Designing a nanobody against a Stenotrophomonas fimbrial protein

The target is a fimbrial protein from Stenotrophomonas: MNTLLKKAALVAALATASLSAHAAEVDISVWADVDPTLSLMKADGTALDDSVKLSHDAATGLLIPWSVPVRIHSNDTDKDIEVRLGFDPTLQRDTGGGTPIPLAVSLNGQALTTTARTYDASAIFDGALPGRSIPMDLRIAQGNSTAIADAGKYNGIVRVVMLQAP

The starting binder is a nanobody, numbered sequentially along its chain: QVQLVESGGGLVQSGDSLRLSCTASGRSISKYLMGWYRQAPGKRRELVADISLVGGTYYADSVKGRFTISRDNTKDTVYLQMNSLKPEDTAVYYCNANRGPYKDYYWGKGTQVTVSS

Predicted complex (target, then binder):
Amino acid sequence: MNTLLKKAALVAALATASLSAHAAEVDISVWADVDPTLSLMKADGTALDDSVKLSHDAATGLLIPWSVPVRIHSNDTDKDIEVRLGFDPTLQRDTGGGTPIPLAVSLNGQALTTTARTYDASAIFDGALPGRSIPMDLRIAQGNSTAIADAGKYNGIVRVVMLQAP
Amino acid sequence: QVQLVESGGGLVQSGDSLRLSCTASGRSISKYLMGWYRQAPGKRRELVADISLVGGTYYADSVKGRFTISRDNTKDTVYLQMNSLKPEDTAVYYCNANRGPYKDYYWGKGTQVTVSS
């Protein structure tokens, strides 16, 4: 009984105490279909970072959410925008082993999946900045509630695909 | 360099409302993703809601429709309005300031919320 309690407590303490600063790099790529009518920029007008480091949080046992305001730039603000992920994003441990960590991605508070989501032109293009949408949060977080058990460096790719609707 | 102080917790009945406040000192919160987390006894701390620098909000499914996060950057304060409280909302509630993964990440000391049935 005491040995099992001590082992369970030690495992829990090791899971929380042995977590070092973790680097999780997320590659965010944006695609414009057949012509460069669309782009995704940070709301301040600078290019979106192509490498994002997510930090691990010992209190939650999960990755810390990352969020940046972005704007869609369009050559035709009367057209709705369809947005999806190119594939389901996960983080993989560099040295192998461990369980892949799924990522959850949202834009303007709406979850993104490999199924396209439509952003209504009238809702996102308010005319305040010609050709540019309202600022919208691009948020990347851990996609499950499973505490990360295996320390190490993890990498993955988030690919966002945007198309003007017909 | 950012200190966060929560207030507004207490003991309430099921169905009641509470409003939590978190006031920051040391730096303006205007560039931070601000969040409320909670930790029930024997559980890990979980995200309840966060609010971005541009006012975008995220809510855990368990609180959607009942809780509202807001911020007032002129007072360096973030709020959590908690309506229709349930016993399962009983926890210590922590304020969090997050300026992206490469800069700053801070916790408050927490405020207890207890919801009796």

Every structure and effect described here is a computed prediction, with no experiment to confirm it.

Trial 1 is Y105I, in the binder's CDR3. The tyrosine hydrogen bonds to the target's D57 and packs against both D57 and I64. Where Y105I is made, predicted affinity falls sharply, so the starting sequence remains the working design. The variant has no reliably modelled position on the target. Isoleucine is hydrophobic but has neither ring nor hydroxyl, which suggests that hydrophobicity alone is not enough here.

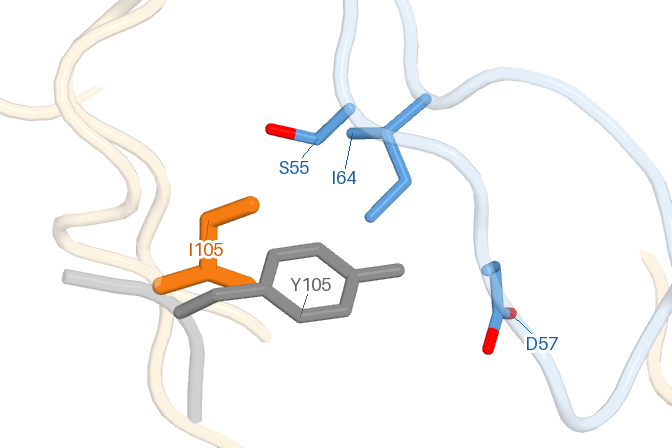
Y105I near the target's S55, D57 and I64, with the old side chain gray, the new one orange and target residues blue. Throughout, dashed lines are the polar contacts of just the one model drawn; the text counts only contacts that most of the models share.

Trial 2 is Y58K, in CDR2, where the tyrosine lies against the target's R139. The Y58K variant is predicted to perform far worse than the working design, and is dropped. No convincing complex emerges. An aromatic ring can pair favorably with arginine, whereas lysine probably brings two positive charges together.

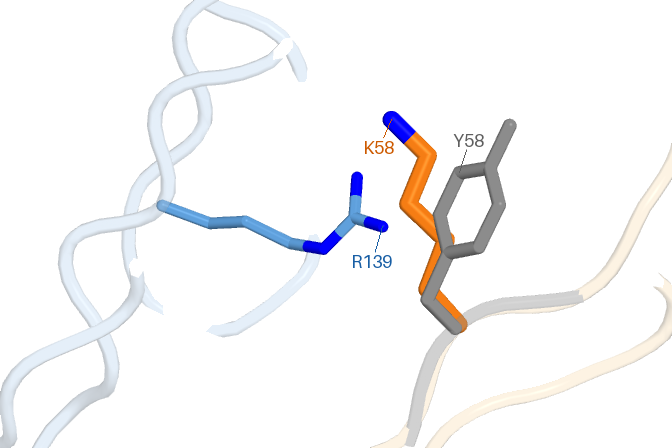
Y58K beside the target's R139, with the variant overlaid on the earlier design's pose.

Trial 3 is Y102D, at a CDR3 position with no consistent target contact. When Y102D is introduced, predicted binding improves, and the mutation joins the working design. The aspartate makes no consistent contact either, and the binder's P101 loses its packing against the target's W66, so the contacts do not explain the gain. A negative charge may suit the neighborhood of the target's K53.

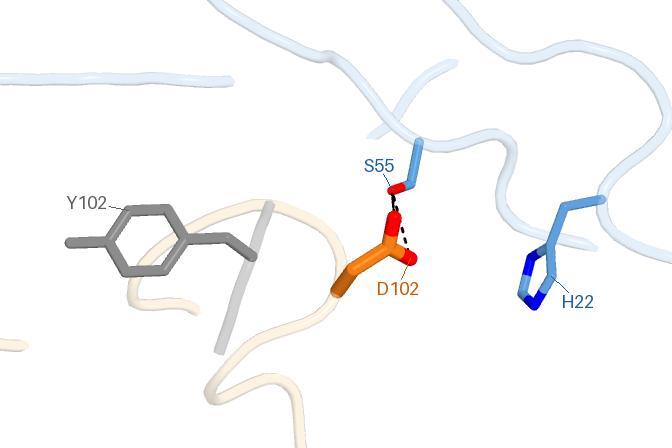
Y102D, shown with the target's H22 and S55.

Trial 4 is L53F, in CDR2. The leucine has no lasting contact with the target. Under L53F, modelled binding is much worse, and leucine stays. The complex can no longer be predicted with confidence. There is no lost leucine contact to blame, but a bulky, rigid ring might crowd the interface or reshape the loop.

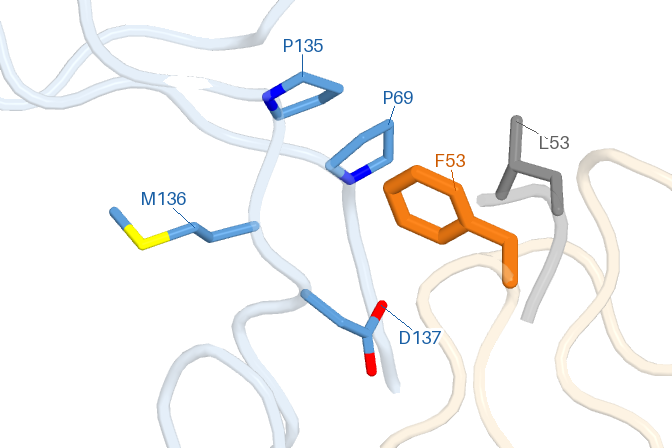
L53F, shown with the target's P69, P135, M136 and D137.

Trial 5 is L33D, in CDR1, where leucine rests on the target's P65 and S67. If L33D is applied, binding is expected to go down steeply, so it is not kept. The variant finds no dependable binding position. Aspartate is shorter and charged, and shielding it from water against a proline would likely be costly.

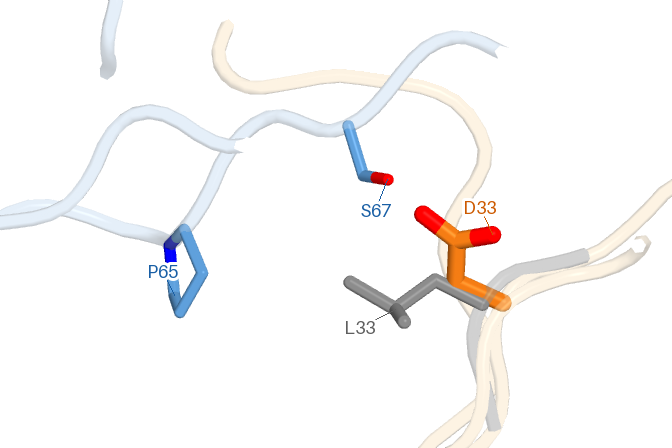
L33D near the target's P65 and S67, with the variant overlaid on the earlier design's pose.

Trial 6 is Y105G. In the current working design, this tyrosine's contact is with the target's I64. Where Y105G is made, computed affinity drops a long way, and the tyrosine is retained. The placement of the binder becomes uncertain. Glycine leaves nothing to cover I64 and may also loosen CDR3.

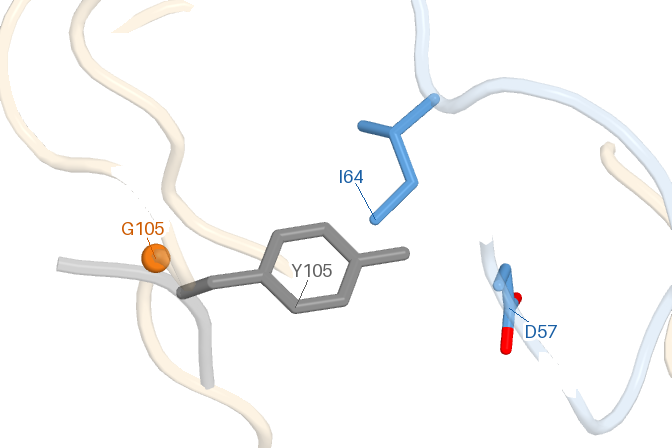
Y105G, shown with the target's D57 and I64.

Trial 7 is Y105H, again replacing the ring that lies on the target's I64. The Y105H variant is predicted to perform far below the working design and is set aside. It too lacks a trustworthy bound structure. Histidine is aromatic and can form hydrogen bonds, but it is smaller and more polar, so tyrosine's reach and broad face probably matter.

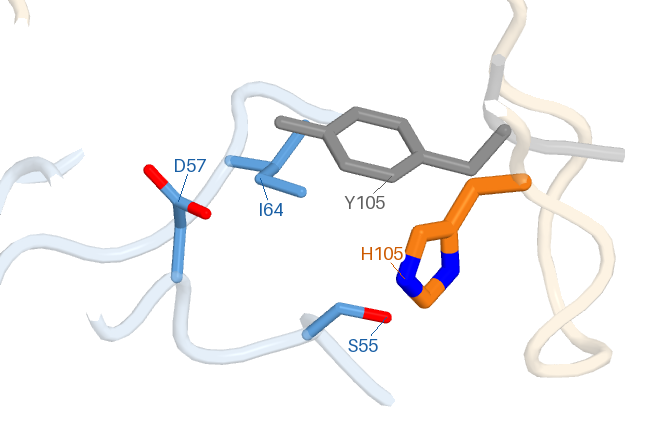
Y105H, shown with the target's S55, D57 and I64.

Trial 8 is L33F, at the leucine that meets the target's P65 and S67. When L33F is introduced, predicted binding declines heavily, and the working design is unchanged. No well-defined complex results. Phenylalanine preserves hydrophobicity while adding bulk, so together with L33D this suggests that the site selects for size and shape as well as nonpolar character.

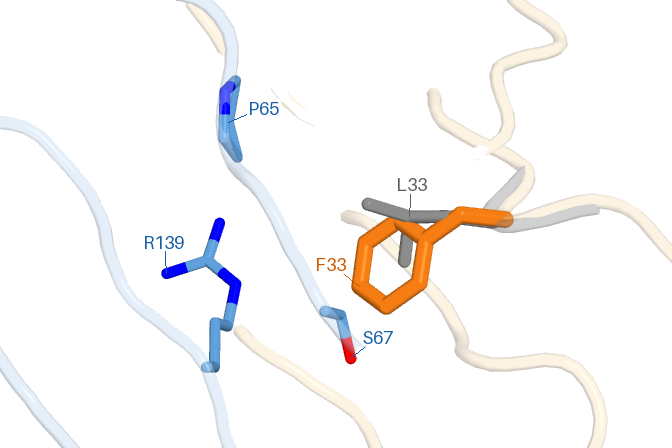
L33F near the target's P65, S67 and R139, with the variant overlaid on the earlier design's pose.

Trial 9 is Y58M, replacing the tyrosine alongside the target's R139. Under Y58M, modelled binding is essentially unaffected, and the working design keeps tyrosine. Methionine packs against R139 in its place. A ring therefore seems optional, provided the side chain is long and uncharged. Lysine has a similar length, which makes its charge the likelier problem in trial 2.

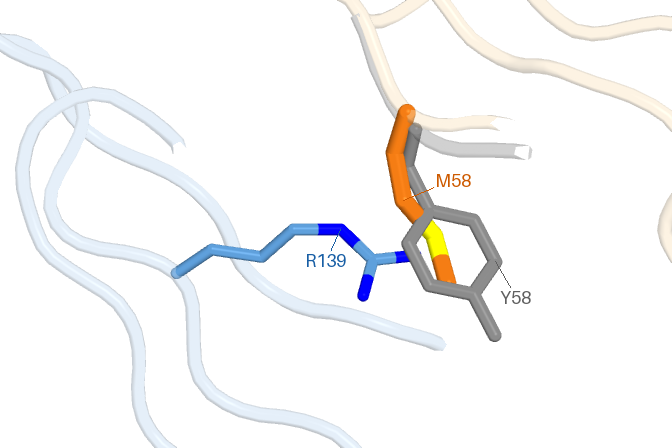
Y58M, shown with the target's R139.

Trial 10 is S52L, in CDR2, where serine hydrogen bonds to the target's D137. If S52L is applied, binding is expected to stay about flat, so serine remains. Leucine gives up the hydrogen bond and packs against D137 and R139. Meanwhile the binder's L53 and V54 gain hydrogen bonds to D137 that involve backbone atoms, and V54 reaches the target's M136. These new interactions plausibly offset the loss.

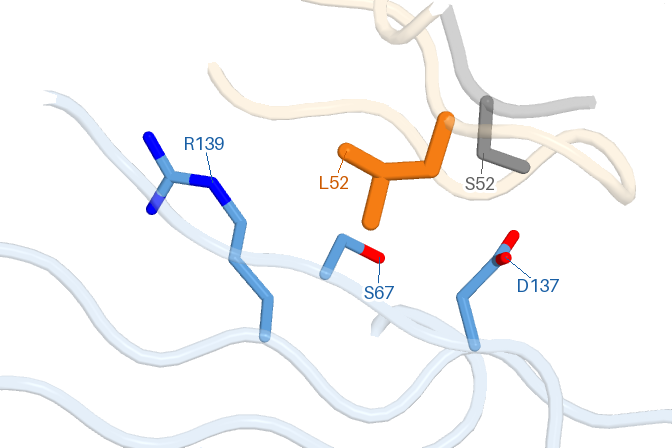
S52L, shown with the target's S67, D137 and R139.

Trial 11 is S52T, at the same serine bonded to the target's D137. Where S52T is made, predicted affinity falls markedly, and the mutation is discarded. The binder has no clear docking position. Since the larger leucine is tolerated, size alone is an unlikely cause. Threonine branches at the beta carbon, right next to the backbone, where there may be little room.

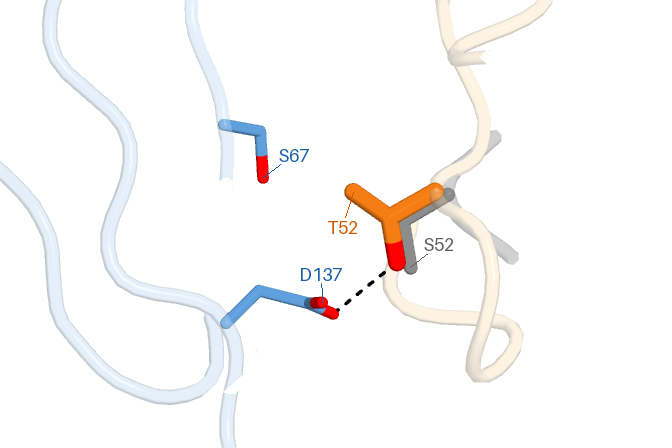
S52T, shown with the target's S67 and D137.

Trial 12 is V54I, in CDR2. The valine touches the target's P69. The V54I variant is predicted to perform far better than the working design and replaces it, carrying Y102D along. Isoleucine keeps P69 and also packs against P135, M136 and D137. Its one extra carbon appears to fill out the fit to this largely nonpolar patch while preserving valine's branched shape.

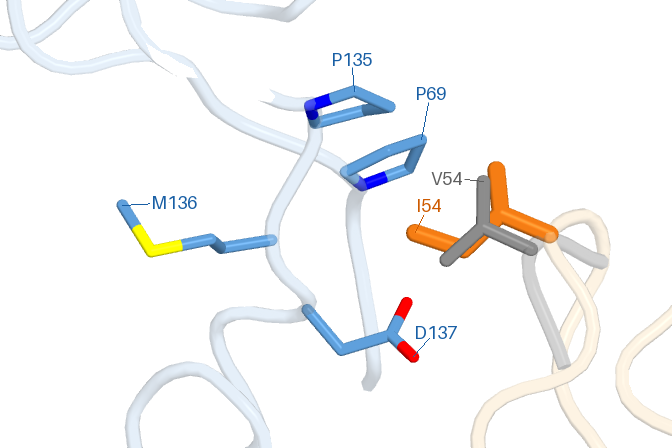
V54I, shown with the target's P69, P135, M136 and D137.

Trial 13 is L53E, at a leucine that still makes no regular target contact. When L53E is introduced, predicted binding improves, and E53 joins I54 and D102 in the working design. The glutamate packs against the target's P69, with no salt bridge seen. Its flexible stem may lie along the proline while the charged end stays in water, an arrangement unavailable to the rigid phenylalanine.

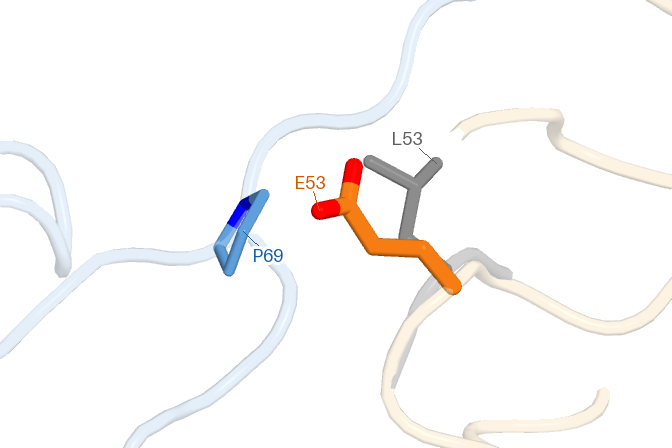
L53E, shown with the target's P69.

Trial 14 is Y58N, again at the tyrosine that contacts the target's R139. Under Y58N, computed binding is worse, and tyrosine stays. Asparagine still touches R139, but a salt bridge that the working design now makes between its D102 and the target's K53 is lost. The short, polar side chain probably supports R139 less well than tyrosine or methionine, and may let the binder shift.

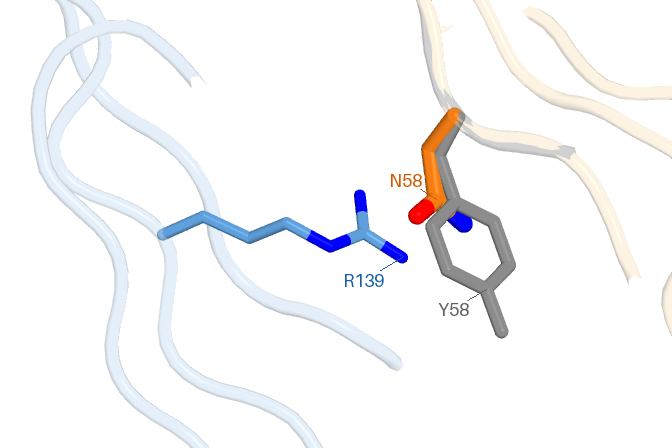
Y58N beside the target's R139, with the old binder overlaid on the new pose.

Trial 15 is L33F, now in a working design whose leucine only grazes the target's P65 and S67. If L33F is applied here, binding is expected to go down sharply, and leucine is retained. Once more the bound structure is unresolved. Light contact evidently need not mean spare room, and the leucine may also help position the binder's own loops.

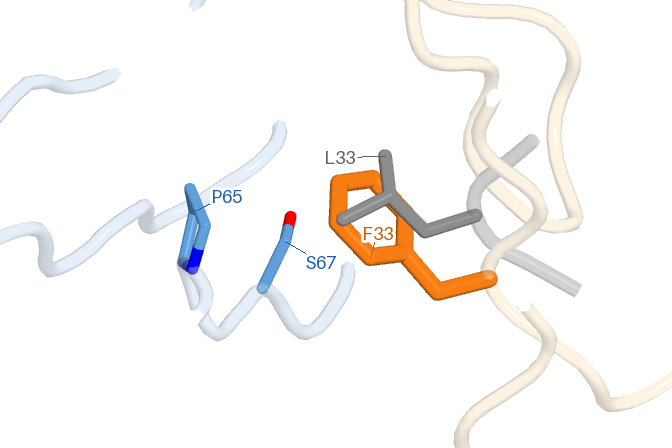
L33F, shown with the target's P65 and S67.

Trial 16 is S52T, this time with E53 and I54 next door and the serine still hydrogen bonded to the target's D137. Where S52T is made, predicted affinity slips, less severely than before, and serine stays. Threonine keeps the hydrogen bond and packs against D137, but the binder's framework residue R44 loses touch with the target's T60 and G61. The beta branch may tilt the binder, so that a locally good contact costs others farther away.

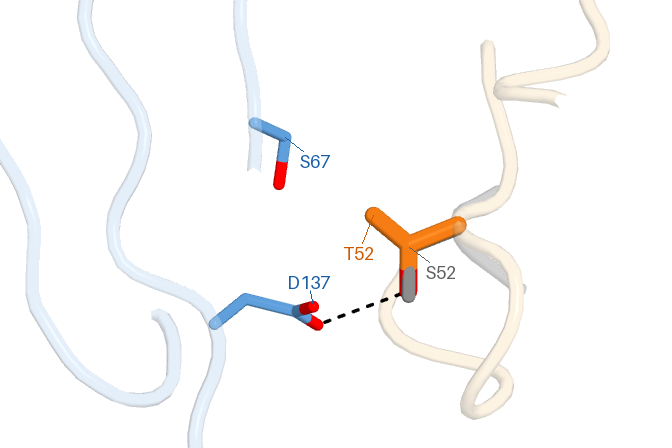
S52T, shown with the target's S67 and D137.

Trial 17 is Y105K. The tyrosine here hydrogen bonds to the target's D57 and lies against D57 and I64. The Y105K variant is predicted to perform far worse than the working design and is not adopted. It yields no credible complex. Lysine could in principle pair with D57, but like isoleucine, glycine and histidine, it probably cannot match tyrosine's combination of a broad packing surface and a well-placed hydroxyl.

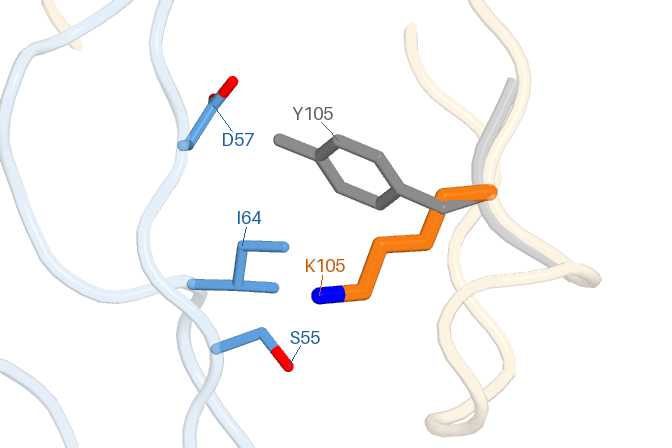
Y105K near the target's S55, D57 and I64, with the variant overlaid on the earlier design's pose.

The best design overall carries L53E/V54I/Y102D. It has a confidently modelled interface and is predicted to bind far better than the starting nanobody. Its sequence is: QVQLVESGGGLVQSGDSLRLSCTASGRSISKYLMGWYRQAPGKRRELVADISEIGGTYYADSVKGRFTISRDNTKDTVYLQMNSLKPEDTAVYYCNANRGPDKDYYWGKGTQVTVSS

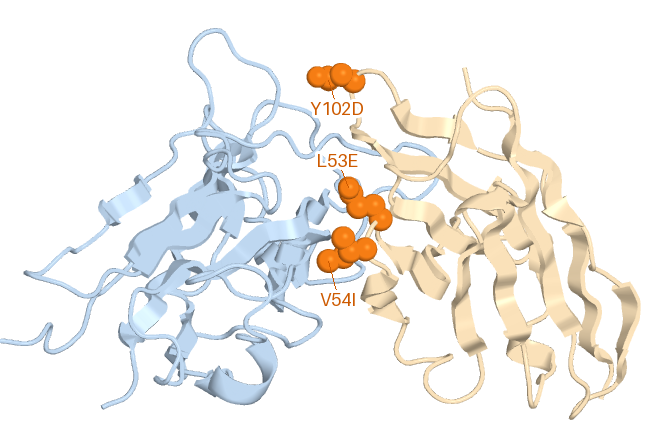
The whole final complex, with the target pale blue, the binder pale orange and the side chains that differ from the start as orange spheres.

Along the target's strands and the adjoining P135, the predictions favor close packing from CDR2. Binder position 54 does best with isoleucine, covering P69, P135, M136 and D137, and position 53 with a flexible glutamate against P69. Position 52 suits serine, which hydrogen bonds to D137, although leucine does about as well. The target's R139 forms a salt bridge with the binder's D50 and prefers a long, uncharged neighbor at 58, either tyrosine or methionine.

On the target's loops, the predictions favor tyrosine at binder position 105, against D57 and I64, and aspartate at 102, which pairs with K53 in the final model. Leucine is preferred at 33, near P65 and S67. The binder's N98 hydrogen bonds to the backbone of P65, P101 rests on S55, and framework residues Y37, R44 and R45 together cover A59, T60, G61 and A147. These positions, like D50, were not varied, so their preferences are untested.

The predictions argue against lysine or asparagine at binder position 58, threonine at 52, phenylalanine at 53, aspartate or phenylalanine at 33, and every replacement tried for Y105.